Mutating a nanobody against ribosomal protein L32

The target was 50S ribosomal protein L32 from Verrucomicrobiae.

Target sequence: MATTQERNQNRSRPTKSNSERRKRQAVHRKRLVALGMDEAVVALMSSKDVRDKLKRPAKVAKEFADKK

Starting nanobody, numbered sequentially rather than by an antibody scheme: QVQLQESGGGLVQPGGSLRLSCAASGSSFSRYIMGWYRQAPGKQREQVATINDDGRTLYADSVKGRFTISRDNAKNTVYLQMNSLKPEDTAVYYCNAYWLSYDAKNPNSWGQGTQVTVSS

Backbone model:
């Protein structure tokens, strides 16, 4: 595990565990679905794309505000 | 904005096969998540198969092992190969594209649909 050397960078924030990372992503993906996005689409988005869409949650909600 | 045109629907006997195509035009962005949905009369539209720009897929349980989604990014086209068709697969099949760009104005696009009828 290549953890020790890179972890000595002077970072002010703790490095998140894999479990915490997955949990946070699941919360983010549930948020997008709650705003109106399709579950299958959200499931196949990258972590970066999910975070980028959540930067403007009101915009996401407006894009899917409802036309059903 | 992407425009989507489905083709390949028709009448087929149970056990038969069809291949649906969906051509995307009006934009050449490689950053789509694309999918097939279907709606039978009196039912809600349901997800059938979805594919991202890396080729990862997600299928509805009812079609796993029988349907295969694929895409050709050079042609901006997504396909649905439907094998071992059953009467319960009868529906209008819609193509969907979702554009992933952070700044997309209208990221969600639907085709007009193509009828698939599975009947003896």
């Amino acid at each position: 595990m290549a953890t020790t050397q890179e972890r000595n960078q002077n970072r002010s924030r703790p490095t998140k565990s894999n479990s915490e990372r997955r949990k946070r992503q699941a919360v983010h993906r549930k948020r997008l679905v709650a705003l109106g996005m399709d579950e299958a689409v959200v499931a196949l988005m990258s972590s970066k794309d999910v975070r980028d869409k959540l930067k403007r949650p009101a915009k996401v909600a407006k894009e899917f505000a409802d036309k059903k | 904005q992407v425009q989507l045109q489905e083709s390949g629907g028709g009448l087929v006997q149970p056990g038969g096969s069809l291949r649906l195509s969906c051509a995307a035009s009006g934009s050449s962005f490689s950053r789509y998540i694309m999918g097939w949905y279907r709606q039978a009369p009196g039912k809600q539209r349901e997800q059938v198969a979805t594919i991202n720009d890396d080729g990862r897929t997600l299928y509805a349980d009812s079609v796993k092992g029988r349907f295969t989604i694929s895409r050709d990014n050079a042609k901006n086209t997504v396909y649905l190969q439907m094998n071992s068709l059953k009467p319960e697969d009868t529906a209008v099949y819609y193509c969907n594209a979702y554009w992933l760009s952070y700044d997309a104005k209208n990221p969600n696009s639907w085709g007009q649909g193509t009828q698939v009828t599975v009947s003896s």

All structures and outcomes here were computed, and none came from an assay.

1. The first round changed the binder's Leu58 to Val in CDR2 and Pro107 to Asn in CDR3. Leu58 had rested against target Ala40 and Leu44, and Pro107 against target Glu63. The pair was predicted to boost binding and became the baseline. Both new residues kept those partners, while binder Tyr98 gained contact with Glu63 and binder Asn108 formed a hydrogen bond to its backbone. Removing the proline may have let CDR3 settle closer, but neither mutation was tested alone.

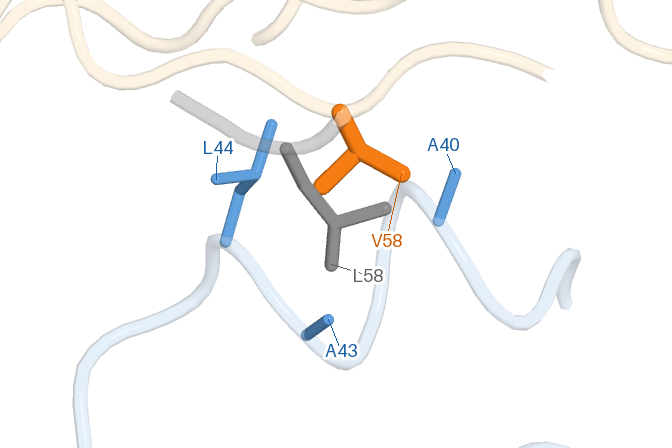
Leu58 to Val beside target Ala40, Ala43 and Leu44, with the old side chain in gray, the new one in orange and target residues in blue. Dashes in these pictures mark polar contacts in a single prediction; the text follows the consensus of the predictions, so the two can differ.

2. Next came Lys105 to Tyr in CDR3, where the lysine had only grazed target Lys59. The mutation was predicted to be tolerated, without benefit, so the baseline stayed. The tyrosine made an equally marginal contact with target Glu63. Probably neither side chain was engaged enough for its charge or shape to matter.

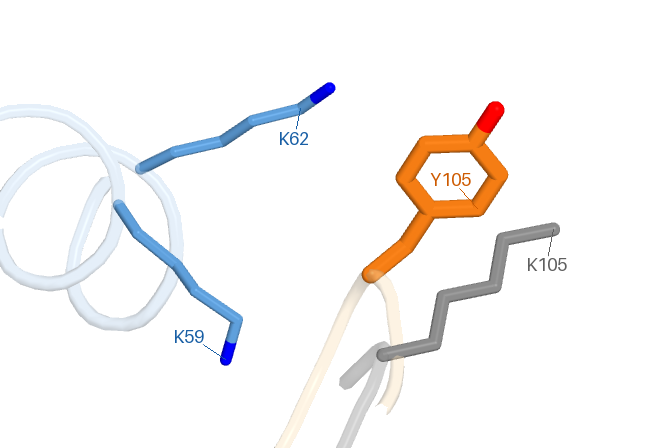
Lys105 to Tyr, with target Lys59 and Lys62.

3. Asn108 to Lys altered a CDR3 residue that lay against target Glu63 and Phe64 and hydrogen-bonded to the Glu63 backbone. The predicted effect was negative, and Asn108 was retained. Lysine kept the hydrogen bond and the Phe64 contact and added a salt bridge to target Asp66. However, it and binder Tyr98 no longer packed against Glu63, and binder Trp99 lost its backbone hydrogen bond to target Lys53. The new charge pair apparently did not repay a looser fit along the loop.

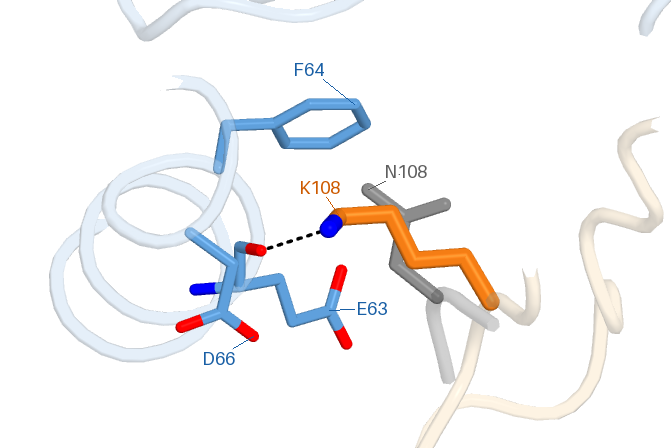
Asn108 to Lys near target Glu63, Phe64 and Asp66.

4. In CDR2, Ile51 to Tyr enlarged a residue that hardly reached target Leu44. Predicted binding was essentially unchanged, and the mutation was left behind. The tyrosine made no more of Leu44, suggesting that this position offered little access to the target. Binder Tyr98 lost contact with target Val41, and binder Tyr102 with target Arg56, at no evident cost.

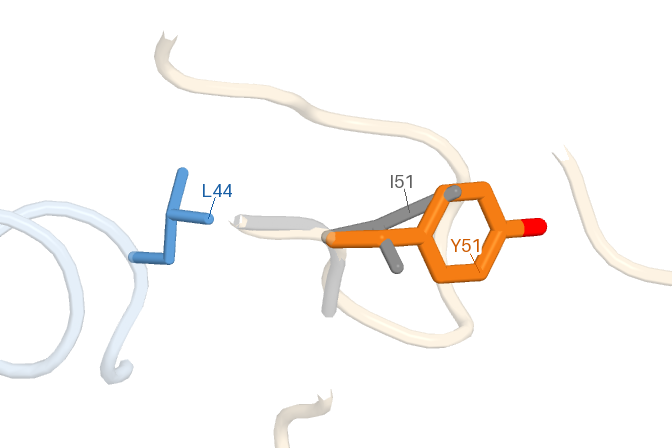
Ile51 to Tyr, shown with target Leu44.

5. This round combined Thr50 to Ser in CDR2 with Tyr98 to Arg in CDR3. Thr50 had touched target Ala40 and Leu44. Tyr98 had sat among target Met37, Val41, Lys53, Glu63 and Phe64, hydrogen-bonding to Lys53 and Glu63. The combination was predicted to be severely damaging and was dropped. The variant could not be placed reliably on the target, so its contacts were unknown. A positive charge in a partly hydrophobic site beside Lys53 was one plausible cause, and the loss of threonine's methyl group another.

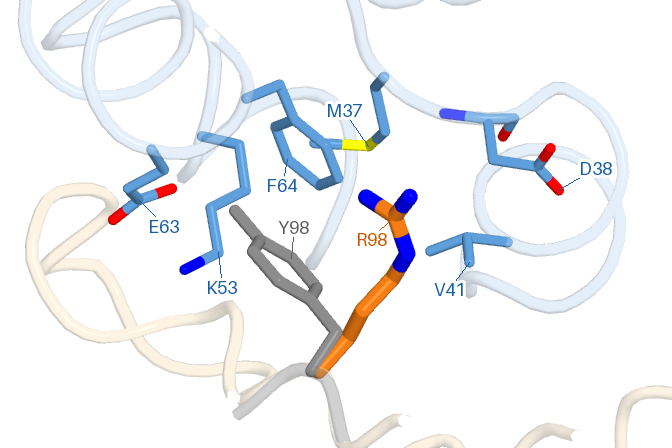
Tyr98 to Arg, laid onto the earlier design's pose, among target Met37, Asp38, Val41, Lys53, Glu63 and Phe64.

6. Asn52 to Tyr replaced a small CDR2 residue that touched target Leu44 and hydrogen-bonded to its backbone. It was predicted to diminish binding greatly, so Asn52 stayed. The tyrosine contacted target Leu44 and Met45 and bonded to the backbones of Val41 and Met45. Elsewhere, binder Arg31 lost its salt bridge to target Asp49, and binder Ile33 and Thr50 came away from target Leu44 and Ala40, respectively. The bulky ring seemed to win its own contacts by displacing its neighbours.

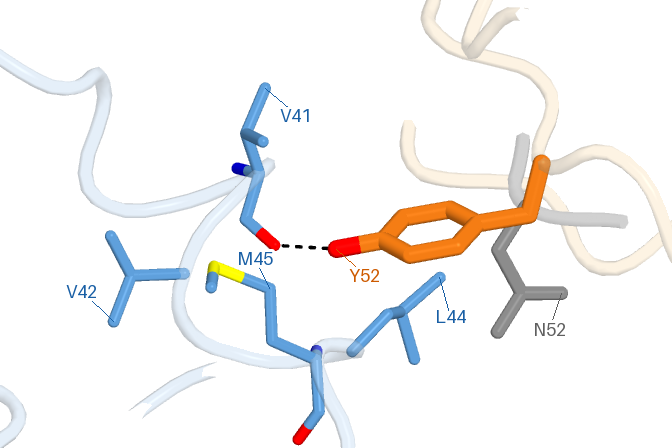
Asn52 to Tyr alongside target Val41, Val42, Leu44 and Met45.

7. The binder's Arg56, in CDR2, also leaned on target Leu44 and hydrogen-bonded to its backbone. Changing Arg56 to Lys had a neutral predicted effect, and the baseline was unchanged. Lysine lost the hydrogen bond and only brushed Leu44, while binder Leu100 lost contact with target Met45. The arginine's interactions therefore appeared to be worth little overall.

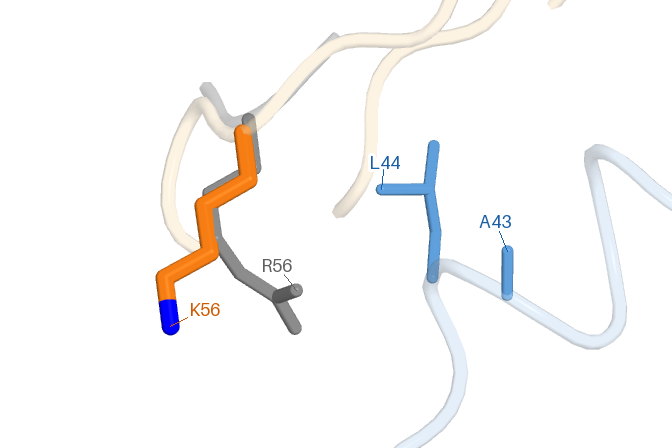
Binder Arg56 to Lys, with target Ala43 and Leu44.

8. Asn107 to His revisited the CDR3 position lying against target Glu63. The mutation was predicted to be damaging and was not kept. Histidine still touched Glu63, but binder Trp99 lost its backbone bond to target Lys53, and binder Leu100 and Tyr102 lost contact with target Asp49 and Arg56, respectively. The larger ring may have shifted the rest of the loop.

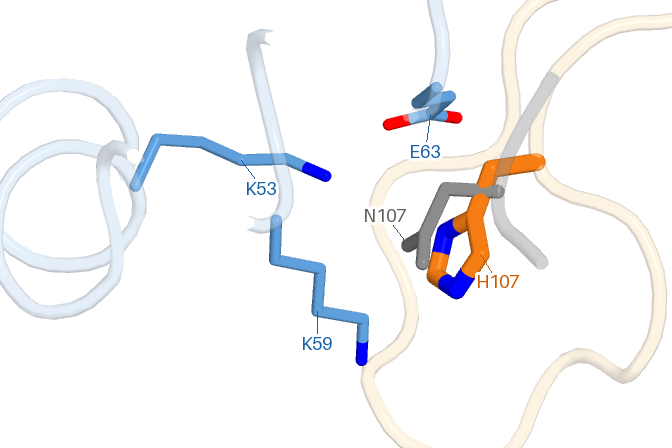
Asn107 to His near target Lys53, Lys59 and Glu63.

9. Ile33 to Gly removed a CDR1 side chain that had nestled against target Val41, Leu44 and Met45. The predicted effect was strongly negative, and Ile33 remained. Glycine made no stable contact. The salt bridge from binder Arg31 to target Asp49 disappeared, as did binder Tyr98's contact with target Met37 and hydrogen bond to target Lys53, although the backbone of binder Tyr102 gained a bond to target Lys59. Most likely the isoleucine both covered a hydrophobic patch and steadied the surrounding interface.

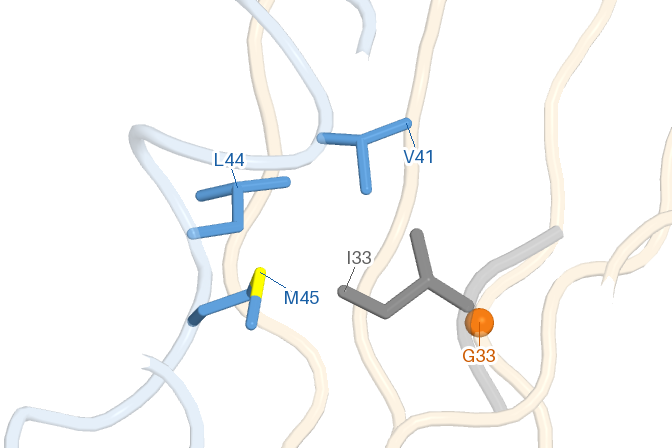
Ile33 to Gly facing target Val41, Leu44 and Met45.

10. In CDR3, Leu100 to Ile moved the branch point of a side chain that touched target Met45 and Asp49. This was predicted to diminish binding, and the baseline kept leucine. Isoleucine reached the same partners, yet binder Arg31 lost its salt bridge, binder Tyr98 its packing against target Glu63, and binder Trp99 its backbone bond to target Lys53. With hydrophobicity nearly unchanged, shape was the likely problem.

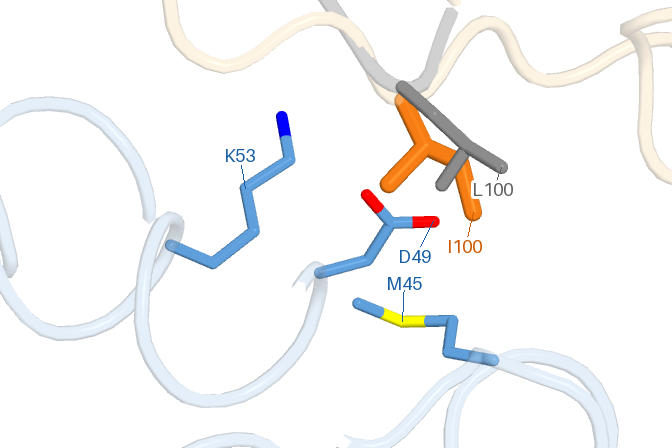
Leu100 to Ile, with target Met45, Asp49 and Lys53.

11. Thr50 to Glu in CDR2 was paired with Asn107 to His in CDR3. The threonine had contacted target Ala40 and Leu44, and the asparagine target Glu63. Together the mutations were predicted to diminish binding sharply, and both were discarded. No dependable bound structure emerged. His107 alone had done less harm in round 8, which suggested that Glu50 added to the damage, perhaps by pressing a charge against a nonpolar surface.

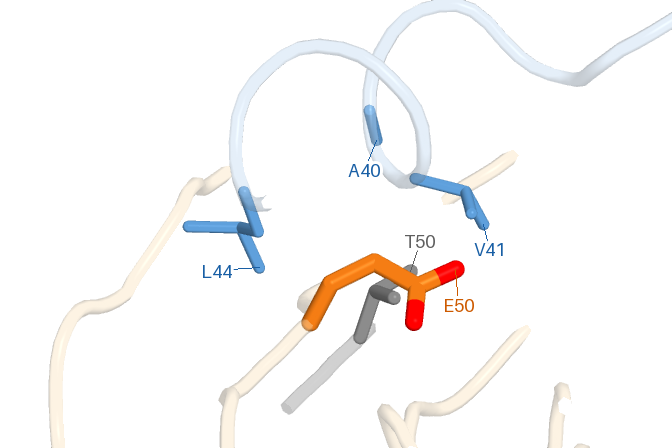
Thr50 to Glu beside target Ala40, Val41 and Leu44.

12. Leu100 to Gln put a polar side chain where the CDR3 leucine had met target Met45 and Asp49. The predicted effect was negative, so leucine stayed again. Glutamine kept both contacts, and the binder's framework Gln47 gained one with target Asp38. As in round 10, however, binder Arg31 lost its salt bridge to Asp49 and binder Tyr98 its packing against target Glu63. The two rounds suggested that leucine's particular nonpolar shape helped keep its neighbours aligned.

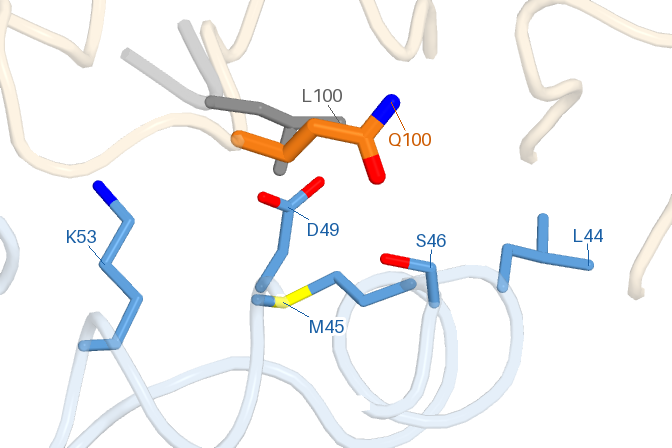
Leu100 to Gln among target Leu44, Met45, Ser46, Asp49 and Lys53.

13. Ile51 to Val trimmed the CDR2 residue that only skimmed target Leu44. It was predicted to be tolerated but offered no gain and was not adopted. Valine stayed just as peripheral, and no other contacts changed. Since a larger and a smaller residue had both been neutral, this position probably contributed little to the interface.

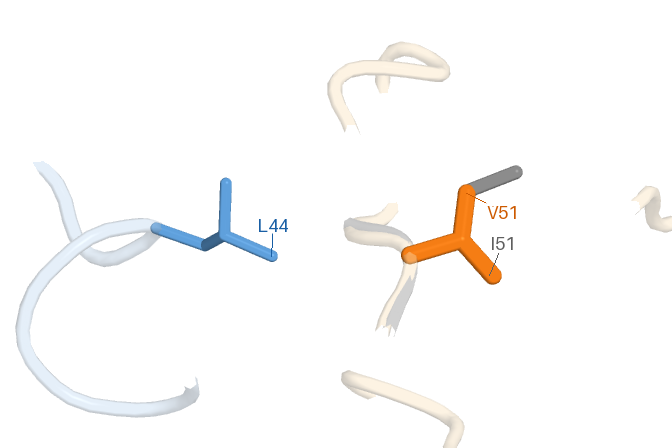
Ile51 to Val, shown with target Leu44.

14. Arg56 to Phe placed an aromatic ring in CDR2, where the binder's arginine had touched target Leu44 and bonded to its backbone. The mutation was predicted to be advantageous and joined the baseline. Phenylalanine scarcely contacted Leu44. Farther away, the backbone of binder Asn107 gained a hydrogen bond to target Glu63, while binder Tyr102 lost contact with the target's own Arg56. These contacts did not clearly explain the improvement. Shedding a positive charge against a basic target may have helped, which would fit the neutral result with lysine.

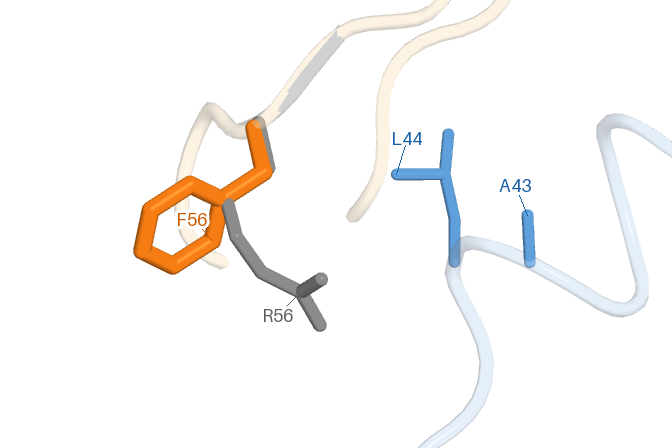
Binder Arg56 to Phe near target Ala43 and Leu44.

15. Tyr98 to Val shrank the CDR3 residue that contacted target Met37, Val41, Lys53, Glu63 and Phe64 and hydrogen-bonded to Lys53 and Glu63. Predicted binding stayed about level, and the baseline kept tyrosine. Valine held only Val41 and Phe64. Binder Thr50 and Tyr102 gained contacts with target Val41 and Arg56, respectively, while the binder's framework Arg45 let go of target Lys68 and binder Ser101 lost its backbone bond to Lys53. Nonpolar contact with Val41 and Phe64 may have been what mattered most here.

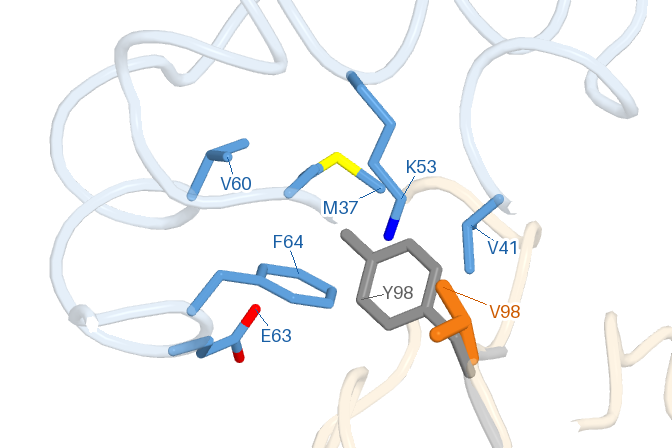
Tyr98 to Val among target Met37, Val41, Lys53, Val60, Glu63 and Phe64.

16. Ile33 to Asn in CDR1 came together with Thr50 to Ser in CDR2. Between them, the old residues had covered target Ala40, Val41, Leu44 and Met45. The pair was predicted to be highly damaging and was not carried forward. The binding arrangement was too uncertain to read contacts from. Both mutations reduced the nonpolar surface facing the same patch, a likely cause given round 9. Neither was tested alone, however, so their shares remained unknown.

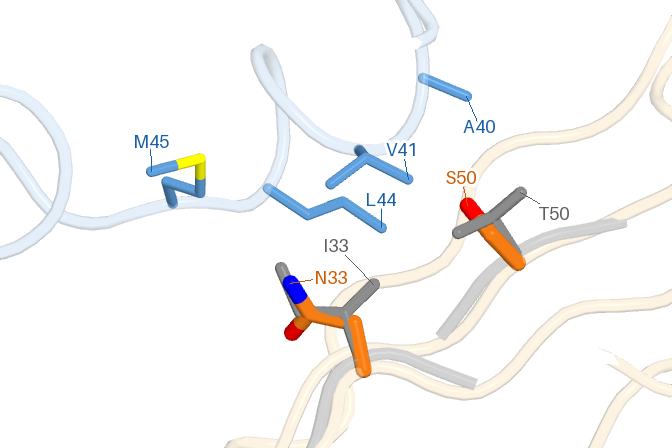
Ile33 to Asn and Thr50 to Ser, laid onto the earlier design's pose, with target Ala40, Val41, Leu44 and Met45.

17. Tyr102 to Ile changed a CDR3 residue that lay against target Asp52 and Lys55 and hydrogen-bonded to the Asp52 backbone. It was predicted to diminish binding, and Tyr102 was retained. Isoleucine kept only the packing against Asp52. Binder Arg45 also lost its hold on target Lys68, and binder Asn107 its backbone bond to target Glu63. Tyrosine's reach and hydroxyl group probably suited this charged surface better than a short hydrocarbon did.

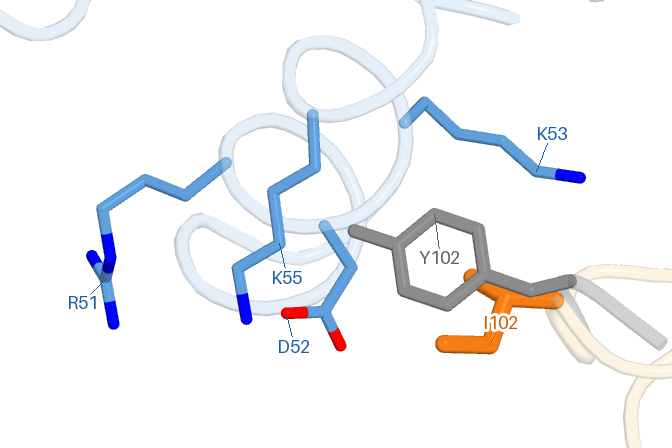
Tyr102 to Ile beside target Arg51, Asp52, Lys53 and Lys55.

18. Trp99 to Tyr swapped aromatic residues at a CDR3 position that engaged the target only through a backbone hydrogen bond to Lys53. The predicted effect was positive, and this became the baseline. Tyrosine preserved that bond. Binder Arg45 gained a hydrogen bond to the backbone of target Lys67, binder Tyr102 traded packing against target Asp52 for target Arg56, and binder Ser101 lost its backbone bond to Lys53. No direct side-chain contact explained the gain, though the smaller ring may have let the loop sit differently.

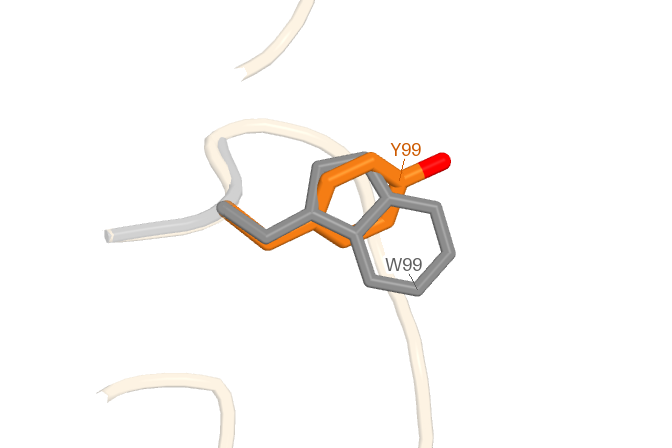
Trp99 to Tyr, with no target residue close enough to be drawn.

The best design overall came from round 18 and carried Arg56 to Phe, Leu58 to Val, Trp99 to Tyr and Pro107 to Asn. It was predicted to bind far better than the starting nanobody, with a confidently modelled interface.

Final sequence: QVQLQESGGGLVQPGGSLRLSCAASGSSFSRYIMGWYRQAPGKQREQVATINDDGFTVYADSVKGRFTISRDNAKNTVYLQMNSLKPEDTAVYYCNAYYLSYDAKNNNSWGQGTQVTVSS

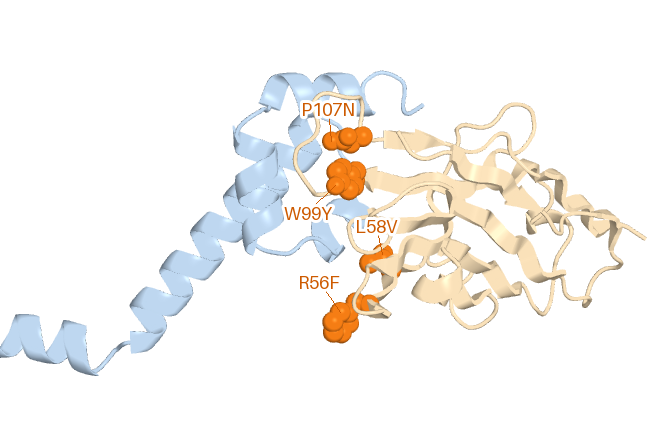
The whole final complex, with the target in pale blue, the binder in pale orange and the side chains that differ from the start as orange spheres.

The predictions favored a binder that covered the target's hydrophobic patch of Ala40, Val41, Leu44 and Met45 with closely fitting, uncharged side chains. On the binder, that meant a hydrophobic Ile33, a compact Asn52 bonded to the target backbone, and leucine in preference to isoleucine or glutamine at 100. Binder Thr50 and Val58 completed the cover, though both positions were only changed alongside others. The nearby salt bridge from binder Arg31 to target Asp49 vanished in several poorer variants and appeared worth preserving.

Along the target's stretch from Asp52 to Phe64, the predictions favored a CDR3 with tyrosine at 99 and 102 and small polar asparagines at 107 and 108, supported by hydrogen bonds involving the backbone. Binder position 98 accepted tyrosine or valine, both of which reached target Val41 and Phe64. At the margins, binder positions 51 and 105 were indifferent to the mutations tried, while 56 did better with phenylalanine than with a positive residue.

The predictions argued against stripping the side chain from binder position 33, or adding bulk at 52, 107 or 108. Less certainly, because the evidence came from paired mutations, they also disfavored a polar residue at 33 and a charge at 50 or 98. A new hydrogen bond or salt bridge did not improve predicted binding in rounds 3 and 6, where it came at the expense of the surrounding fit.